Mutations in a nanobody designed against a NIPSNAP domain-containing protein

The starting design was a 114-residue nanobody modelled against a NIPSNAP domain-containing protein from Sphingomonadales. All structures and binding outcomes described here were computed, and none was measured.

Target sequence: MIRKISTTIAAAAFMLTAVPAYSQDAEQARTTYRIEFLKLKAGQQERWIELGEKYFGPATDAAGQKQPDVHYLMSGPWDIMMVMEMPRGMAMLDSHNPPERAAFRAAFEKVAGGKEAAEKLFAEDDAIVTESMVLYSHTHP

Starting nanobody: QVQLVESGGGLVQVGGSLRLSCVVSGSISSLGLIGWYRQAPGKRREMVADIWLRLFEYYAGSVKGRFTISRDNAKKTSYLQMNNVKPEDTGVYYCRLDDDEDYWGQGTQVTVSS

Residues are numbered sequentially along each chain, without an antibody numbering scheme. CDR2 made most of the starting contacts. Its Trp52, Leu53 and Phe56 lay against a helical surface bearing target Arg101, Phe104 and Phe122, while its Arg54 and Glu57 reached charged residues on the target's strands. CDR1 sat beside target Glu119 and Ala123, and Asp100 of CDR3 paired with target Lys115. Below, mutated residues are the nanobody's and their contact partners are the target's.

Mutant 1. Arginine 54 was changed to proline. The arginine had formed salt bridges with Glu36, Asp125 and Asp126, and its backbone had hydrogen-bonded to Arg34. The mutant was predicted to lose affinity relative to the starting design. No reliable pose emerged, but proline lacks an amide hydrogen and restricts the backbone, so it may have disrupted the main-chain contact.

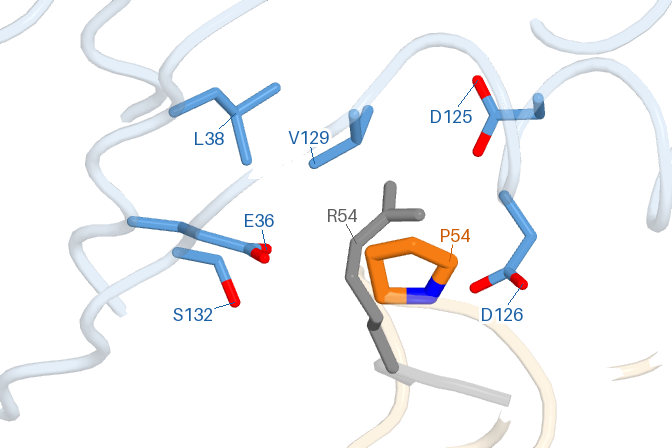
Arginine 54 to proline near target Glu36, Asp125 and Asp126, with the old side chain gray, the new one orange and target residues blue. Dashes in these pictures mark polar contacts in a single prediction; some don't hold up in repeat predictions, and the text doesn't count them.

Mutant 2. Leucine 53, which rested on Phe122, was changed to histidine. In simulations, this mutant was predicted to bind far more favorably than the starting design, and it became the best design so far. Histidine kept the Phe122 contact, while nanobody Glu57 reached Leu93 and nanobody Arg54 lost its bridge to Asp126. These shifts did not explain so large a gain, although a polar ring may suit a site where an aromatic residue borders aspartates.

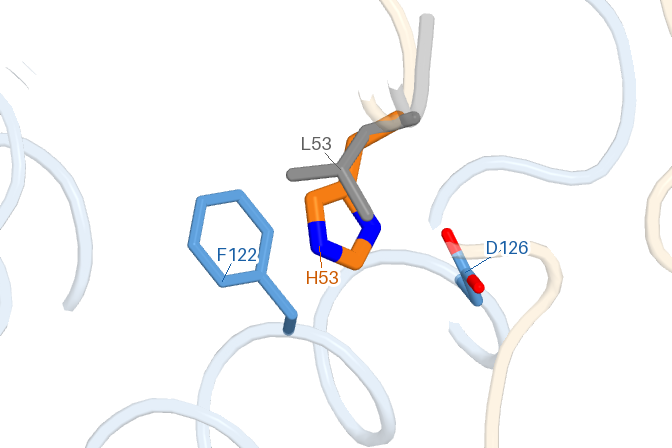
Leucine 53 to histidine, with target Phe122 and Asp126.

Mutant 3. Leucine 33 was changed to threonine, histidine 53 to phenylalanine and leucine 55 to phenylalanine. His53 had lain against Phe122, whereas Leu33 had only grazed Arg101, and Leu55 had grazed Arg34 and Phe104. With these mutations in place, predicted binding fell. Thr33 stayed peripheral, both new rings met the target's Phe56, and Phe53 also pressed against Phe122, Asp125 and Asp126. A nonpolar ring beside carboxylates may have been costly, though no mutation was isolated.

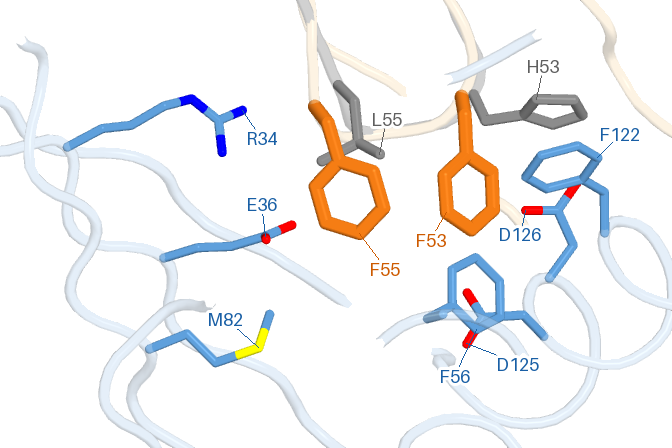
Histidine 53 and leucine 55 each to phenylalanine, with target Phe56, Phe122, Asp125 and Asp126.

Mutant 4. Histidine 53 was changed to isoleucine, phenylalanine 56 to tryptophan and glutamate 57 to aspartate. His53 had contacted Phe122, Phe56 had lain along Glu100, Arg101 and Phe104, and Glu57 had bonded to Arg34 and Tyr136. The modelled association seemed to deteriorate sharply. Without a dependable pose the cause remained open, though the shorter aspartate might have fallen short of its partners.

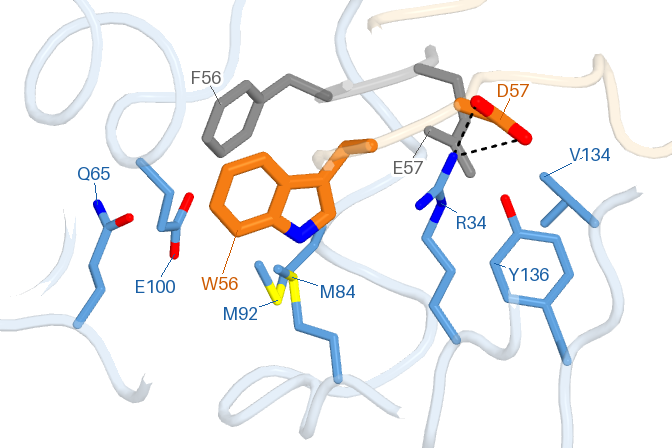
Phenylalanine 56 to tryptophan and glutamate 57 to aspartate, with target Arg34, Glu100 and Tyr136.

Mutant 5. Leucine 31 was changed to methionine, aspartate 50 to tyrosine and tyrosine 58 to glycine. In the best design so far, Leu31 had no stable partner, Asp50 paired with Arg101, and Tyr58 covered Asp94, Ser95 and His96. The mutant was predicted to gain affinity, and all three mutations were carried forward. Tyr50 settled against His96, Pro98 and Arg101, while Met31 and Gly58 made only glancing contact. Removing one ring may have let the other occupy this loop more comfortably, but the individual contributions were not separated.

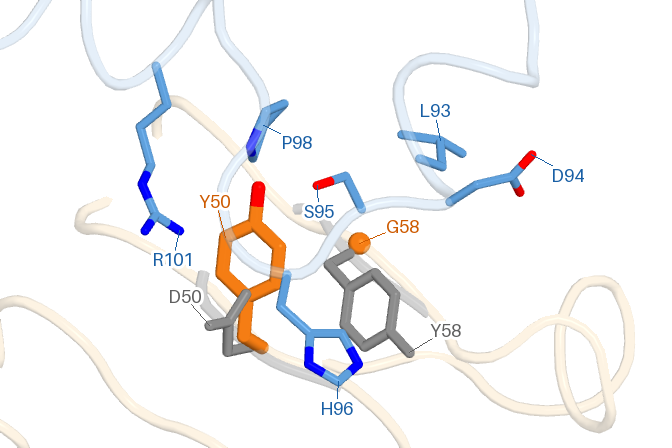
Aspartate 50 to tyrosine and tyrosine 58 to glycine, with target Asp94, His96, Pro98 and Arg101.

Mutant 6. Serine 30 was changed to glutamate, arginine 54 to tyrosine and phenylalanine 56 to tryptophan. Ser30 had brushed Ala123 and Asp126, Arg54 had paired with Glu36 and Asp125, and Phe56 had contacted Glu100, Arg101 and Phe104. The simulated complex was less favorable than that of the best design so far. Tyr54 traded the salt bridges for packing and hydrogen bonds to Trp48 and Asp125. Glu30 sat close to the like-charged Asp126 and Trp56 lost Phe104, either of which could have contributed.

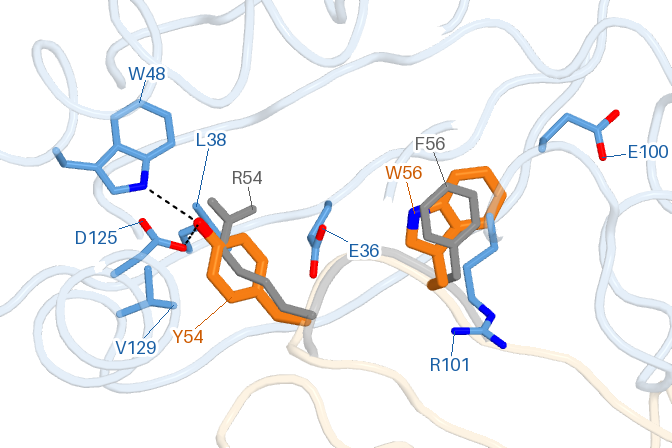
Arginine 54 to tyrosine and phenylalanine 56 to tryptophan, with target Glu36, Trp48, Arg101 and Asp125.

Mutant 7. Glutamate 57, which formed a salt bridge with Arg34 and a hydrogen bond with Tyr136, was changed to phenylalanine. With this mutation in place, computed binding dropped steeply. The ring lay against Val134 and Tyr136, but this packing apparently could not replace the carboxylate's polar bonds.

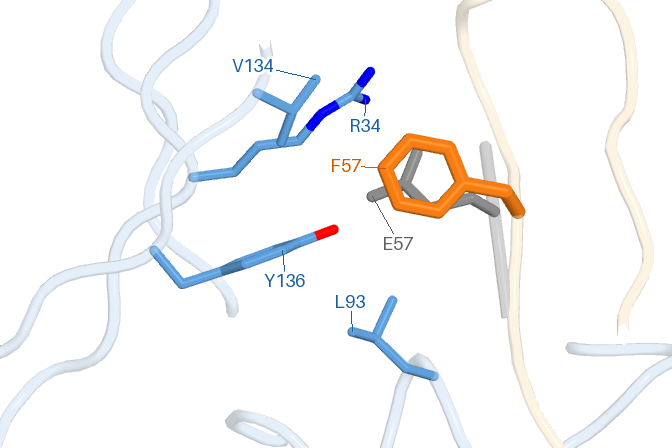
Glutamate 57 to phenylalanine, with target Arg34, Val134 and Tyr136.

Mutant 8. Serine 29 was changed to glutamate and phenylalanine 56 to histidine. The serine had been in light contact with Ala123, and the phenylalanine had spanned Glu100, Arg101 and Phe104. The predicted association seemed to weaken. Glu29 remained marginal, and His56 kept only Arg101. The smaller, more polar ring was a plausible cause, although the added negative charge could not be excluded.

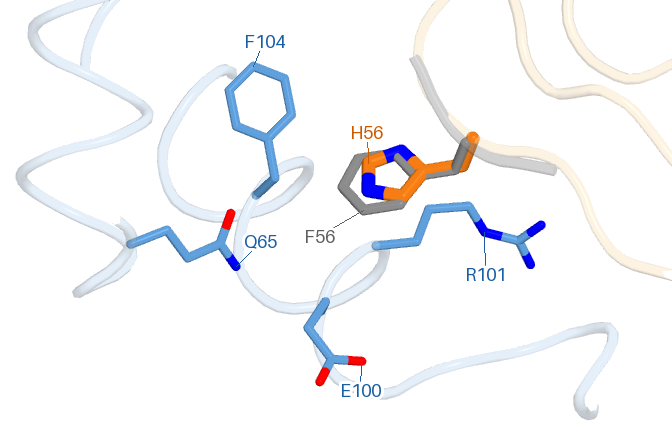
Phenylalanine 56 to histidine, with target Glu100, Arg101 and Phe104.

Mutant 9. Arginine 54 was changed to threonine. The arginine had bridged to Glu36 and Asp125 and lain against Leu38 and Val129. The mutant was predicted to have about the same affinity as the best design so far and was not carried forward. Threonine touched Ser132 and preserved the backbone hydrogen bond to Arg34, while nanobody His53 and Asn73 gained hydrogen bonds. The salt bridges thus appeared replaceable, and the contrast with proline suggested that the backbone mattered more.

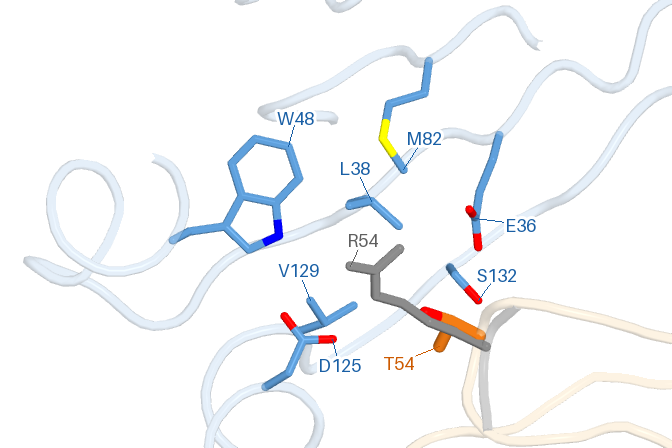
Arginine 54 to threonine, with target Glu36, Asp125, Val129 and Ser132.

Mutant 10. Leucine 33, at the edge of Arg101, was changed to serine, and phenylalanine 56, against Glu100, Arg101 and Phe104, to tryptophan. In simulations, the mutant was predicted to bind less favorably than the best design so far. Both new residues kept their predecessors' partners, but nanobody Tyr50 left Pro98. The larger indole may have disturbed neighboring packing, though the contacts gave no clear explanation.

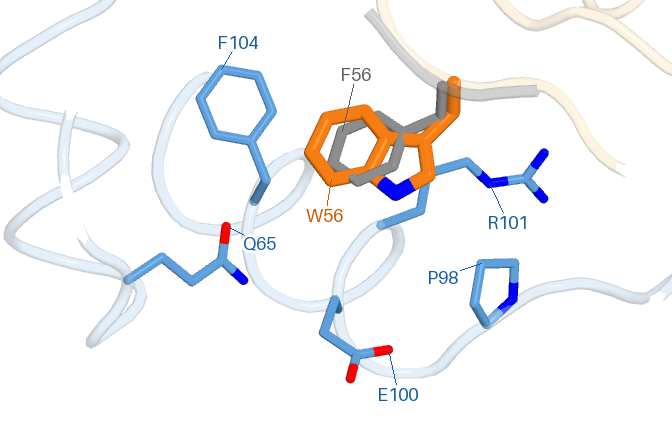
Phenylalanine 56 to tryptophan, with target Pro98, Glu100, Arg101 and Phe104.

Mutant 11. Isoleucine 28 was changed to valine and serine 30 to alanine. Ile28 had no persistent contact, and Ser30 had skimmed Ala123 and Asp126. With the pair in place, predicted binding rose, and this became the best design so far. Val28 still had no steady partner, but Ala30 nestled against Phe122 and Ala123. Nanobody Ser29 bonded to Glu119, and nanobody Met31 reached Arg105 and Ala118. CDR1 appeared to sit more closely on the helix, an effect to which either mutation could have contributed.

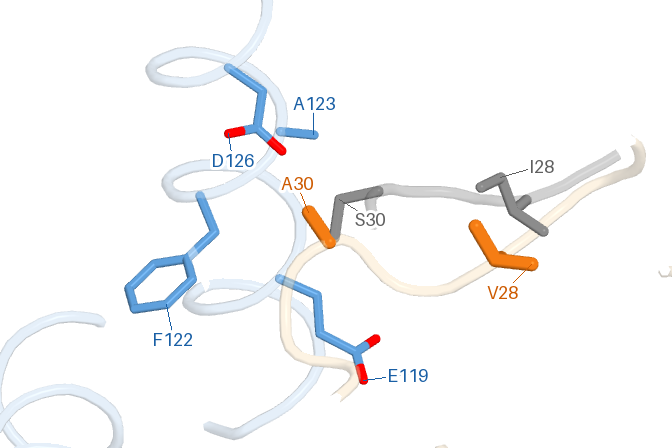
Serine 30 to alanine and isoleucine 28 to valine, with target Glu119, Phe122 and Ala123.

Mutant 12. Glycine 58, which lightly touched Leu93, was changed to phenylalanine. The computed association seemed to worsen greatly. The ring covered Asp94, Ser95 and His96, as the original tyrosine had, while nanobody Tyr50 lost Pro98 and bonded to the backbone of His96. Rings at 50 and 58 probably competed for the same loop, and glycine's flexibility may also have mattered.

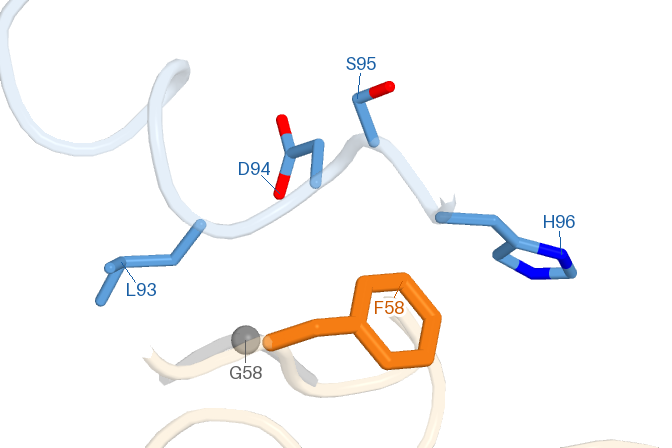
Glycine 58 to phenylalanine, with target Leu93, Asp94, Ser95 and His96.

Mutant 13. Serine 29 was changed to alanine, alanine 30 to leucine and tyrosine 50 to phenylalanine. Ser29 had hydrogen-bonded to Glu119, Ala30 had rested on Phe122 and Ala123, and Tyr50 had contacted His96 and Pro98 and bonded to Arg101. The mutant was expected to lose affinity. Ala29 had no stable contact, Leu30 merely brushed Asp126, and Phe50 lost Arg101. The missing hydroxyls or the added bulk at 30 could each have been responsible.

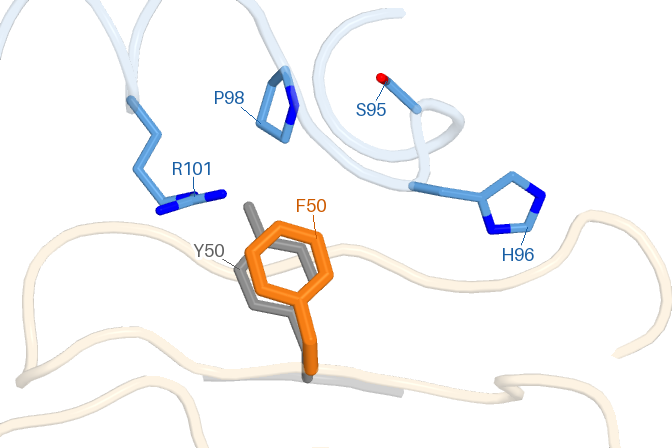
Tyrosine 50 to phenylalanine, with target His96, Pro98 and Arg101.

Mutant 14. Phenylalanine 56, lying along Glu100, Arg101 and Phe104, was changed to isoleucine. The simulated complex was far less favorable than that of the best design so far. Isoleucine retained only Arg101, and nanobody Tyr50 lost its hold on that arginine. A flat phenyl ring probably fitted this surface better than a branched chain and helped to position the tyrosine.

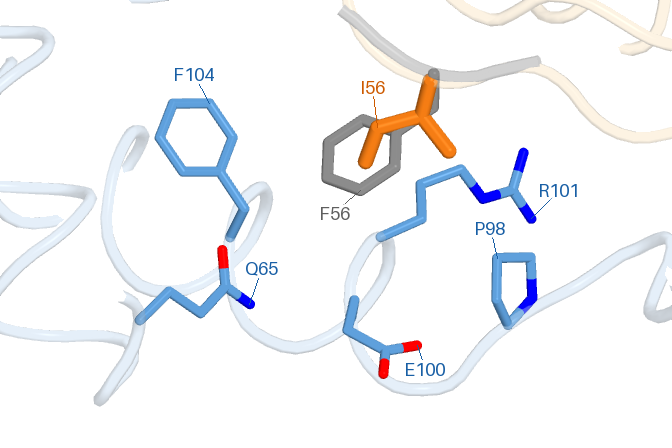
Phenylalanine 56 to isoleucine, with target Glu100, Arg101 and Phe104.

Mutant 15. Alanine 30 was changed to isoleucine, leucine 55 to tyrosine and phenylalanine 56 to tryptophan. Ala30 had touched Phe122 and Ala123, Leu55 the target's Phe56 and Phe104, and nanobody Phe56 its usual helical partners. With these in place, modelled binding fell sharply. Ile30 added Asp126, Trp56 added Phe14, and Tyr55 bonded to Asp125. However, nanobody His53 lost its bond to Asp125 and nanobody Tyr50 lost Arg101, suggesting that the combined bulk displaced existing interactions.

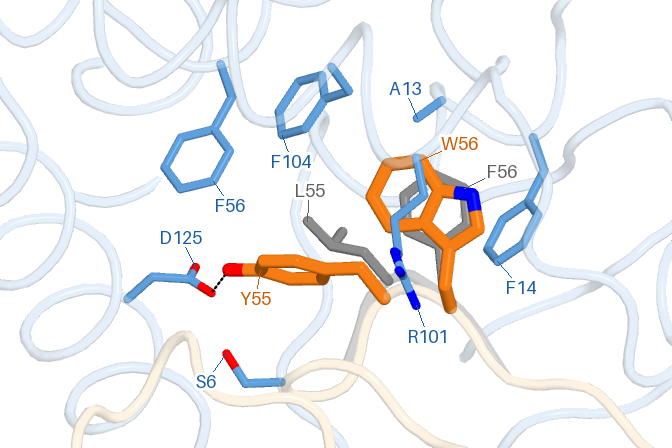
Phenylalanine 56 to tryptophan and leucine 55 to tyrosine, with target Phe14, Phe56, Phe104 and Asp125.

Mutant 16. Methionine 31 was changed to glutamate, tryptophan 52 to aspartate and tyrosine 59 to isoleucine. Met31 had contacted Arg105, Ala118, Glu119 and Phe122, Trp52 had lain against Arg101, Phe104, Arg105 and Phe122, and Tyr59 had met Leu93 through packing and a backbone hydrogen bond. The predicted association seemed to deteriorate severely. No trustworthy pose was obtained, but putting carboxylates in place of large nonpolar side chains probably stripped the packing around Phe122.

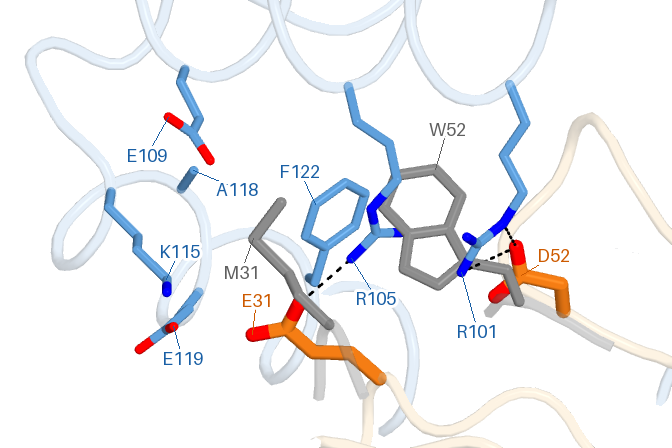
Methionine 31 to glutamate and tryptophan 52 to aspartate, with target Arg101, Arg105, Glu119 and Phe122.

The best design overall was mutant 11, which had a confidently modelled interface and was predicted to bind far better than the start. It carried isoleucine 28 to valine, serine 30 to alanine, leucine 31 to methionine, aspartate 50 to tyrosine, leucine 53 to histidine and tyrosine 58 to glycine.

Final nanobody: QVQLVESGGGLVQVGGSLRLSCVVSGSVSAMGLIGWYRQAPGKRREMVAYIWHRLFEGYAGSVKGRFTISRDNAKKTSYLQMNNVKPEDTGVYYCRLDDDEDYWGQGTQVTVSS

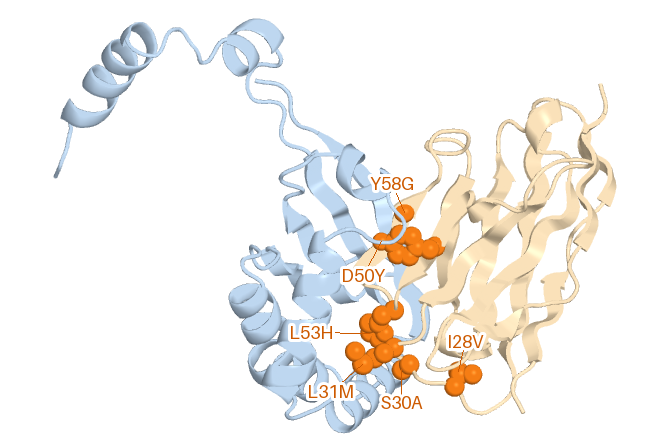
The final complex, with the target pale blue, the nanobody pale orange and side chains that differ from the start as orange spheres.

The predictions favored an interface built on CDR2. Single mutations gave the clearest support for histidine at 53 between target Phe122 and the neighboring aspartates, phenylalanine at 56 against target Arg101 and Phe104, glutamate at 57 facing target Arg34 and Tyr136, and glycine at 58 when tyrosine occupied 50. Position 54 accepted arginine or threonine, both of which kept the backbone bond to target Arg34. Support for Tyr50 on the target's His96 loop, and for a small Ala30 and nonpolar Met31 and Trp52 around target Phe122, came only from combined mutations. The predictions disfavored proline at 54, isoleucine at 56 and phenylalanine at 57 or 58. Every combination containing tryptophan at 56, a larger residue at 30 or an aromatic ring at 55 also fared worse, even when it added contacts.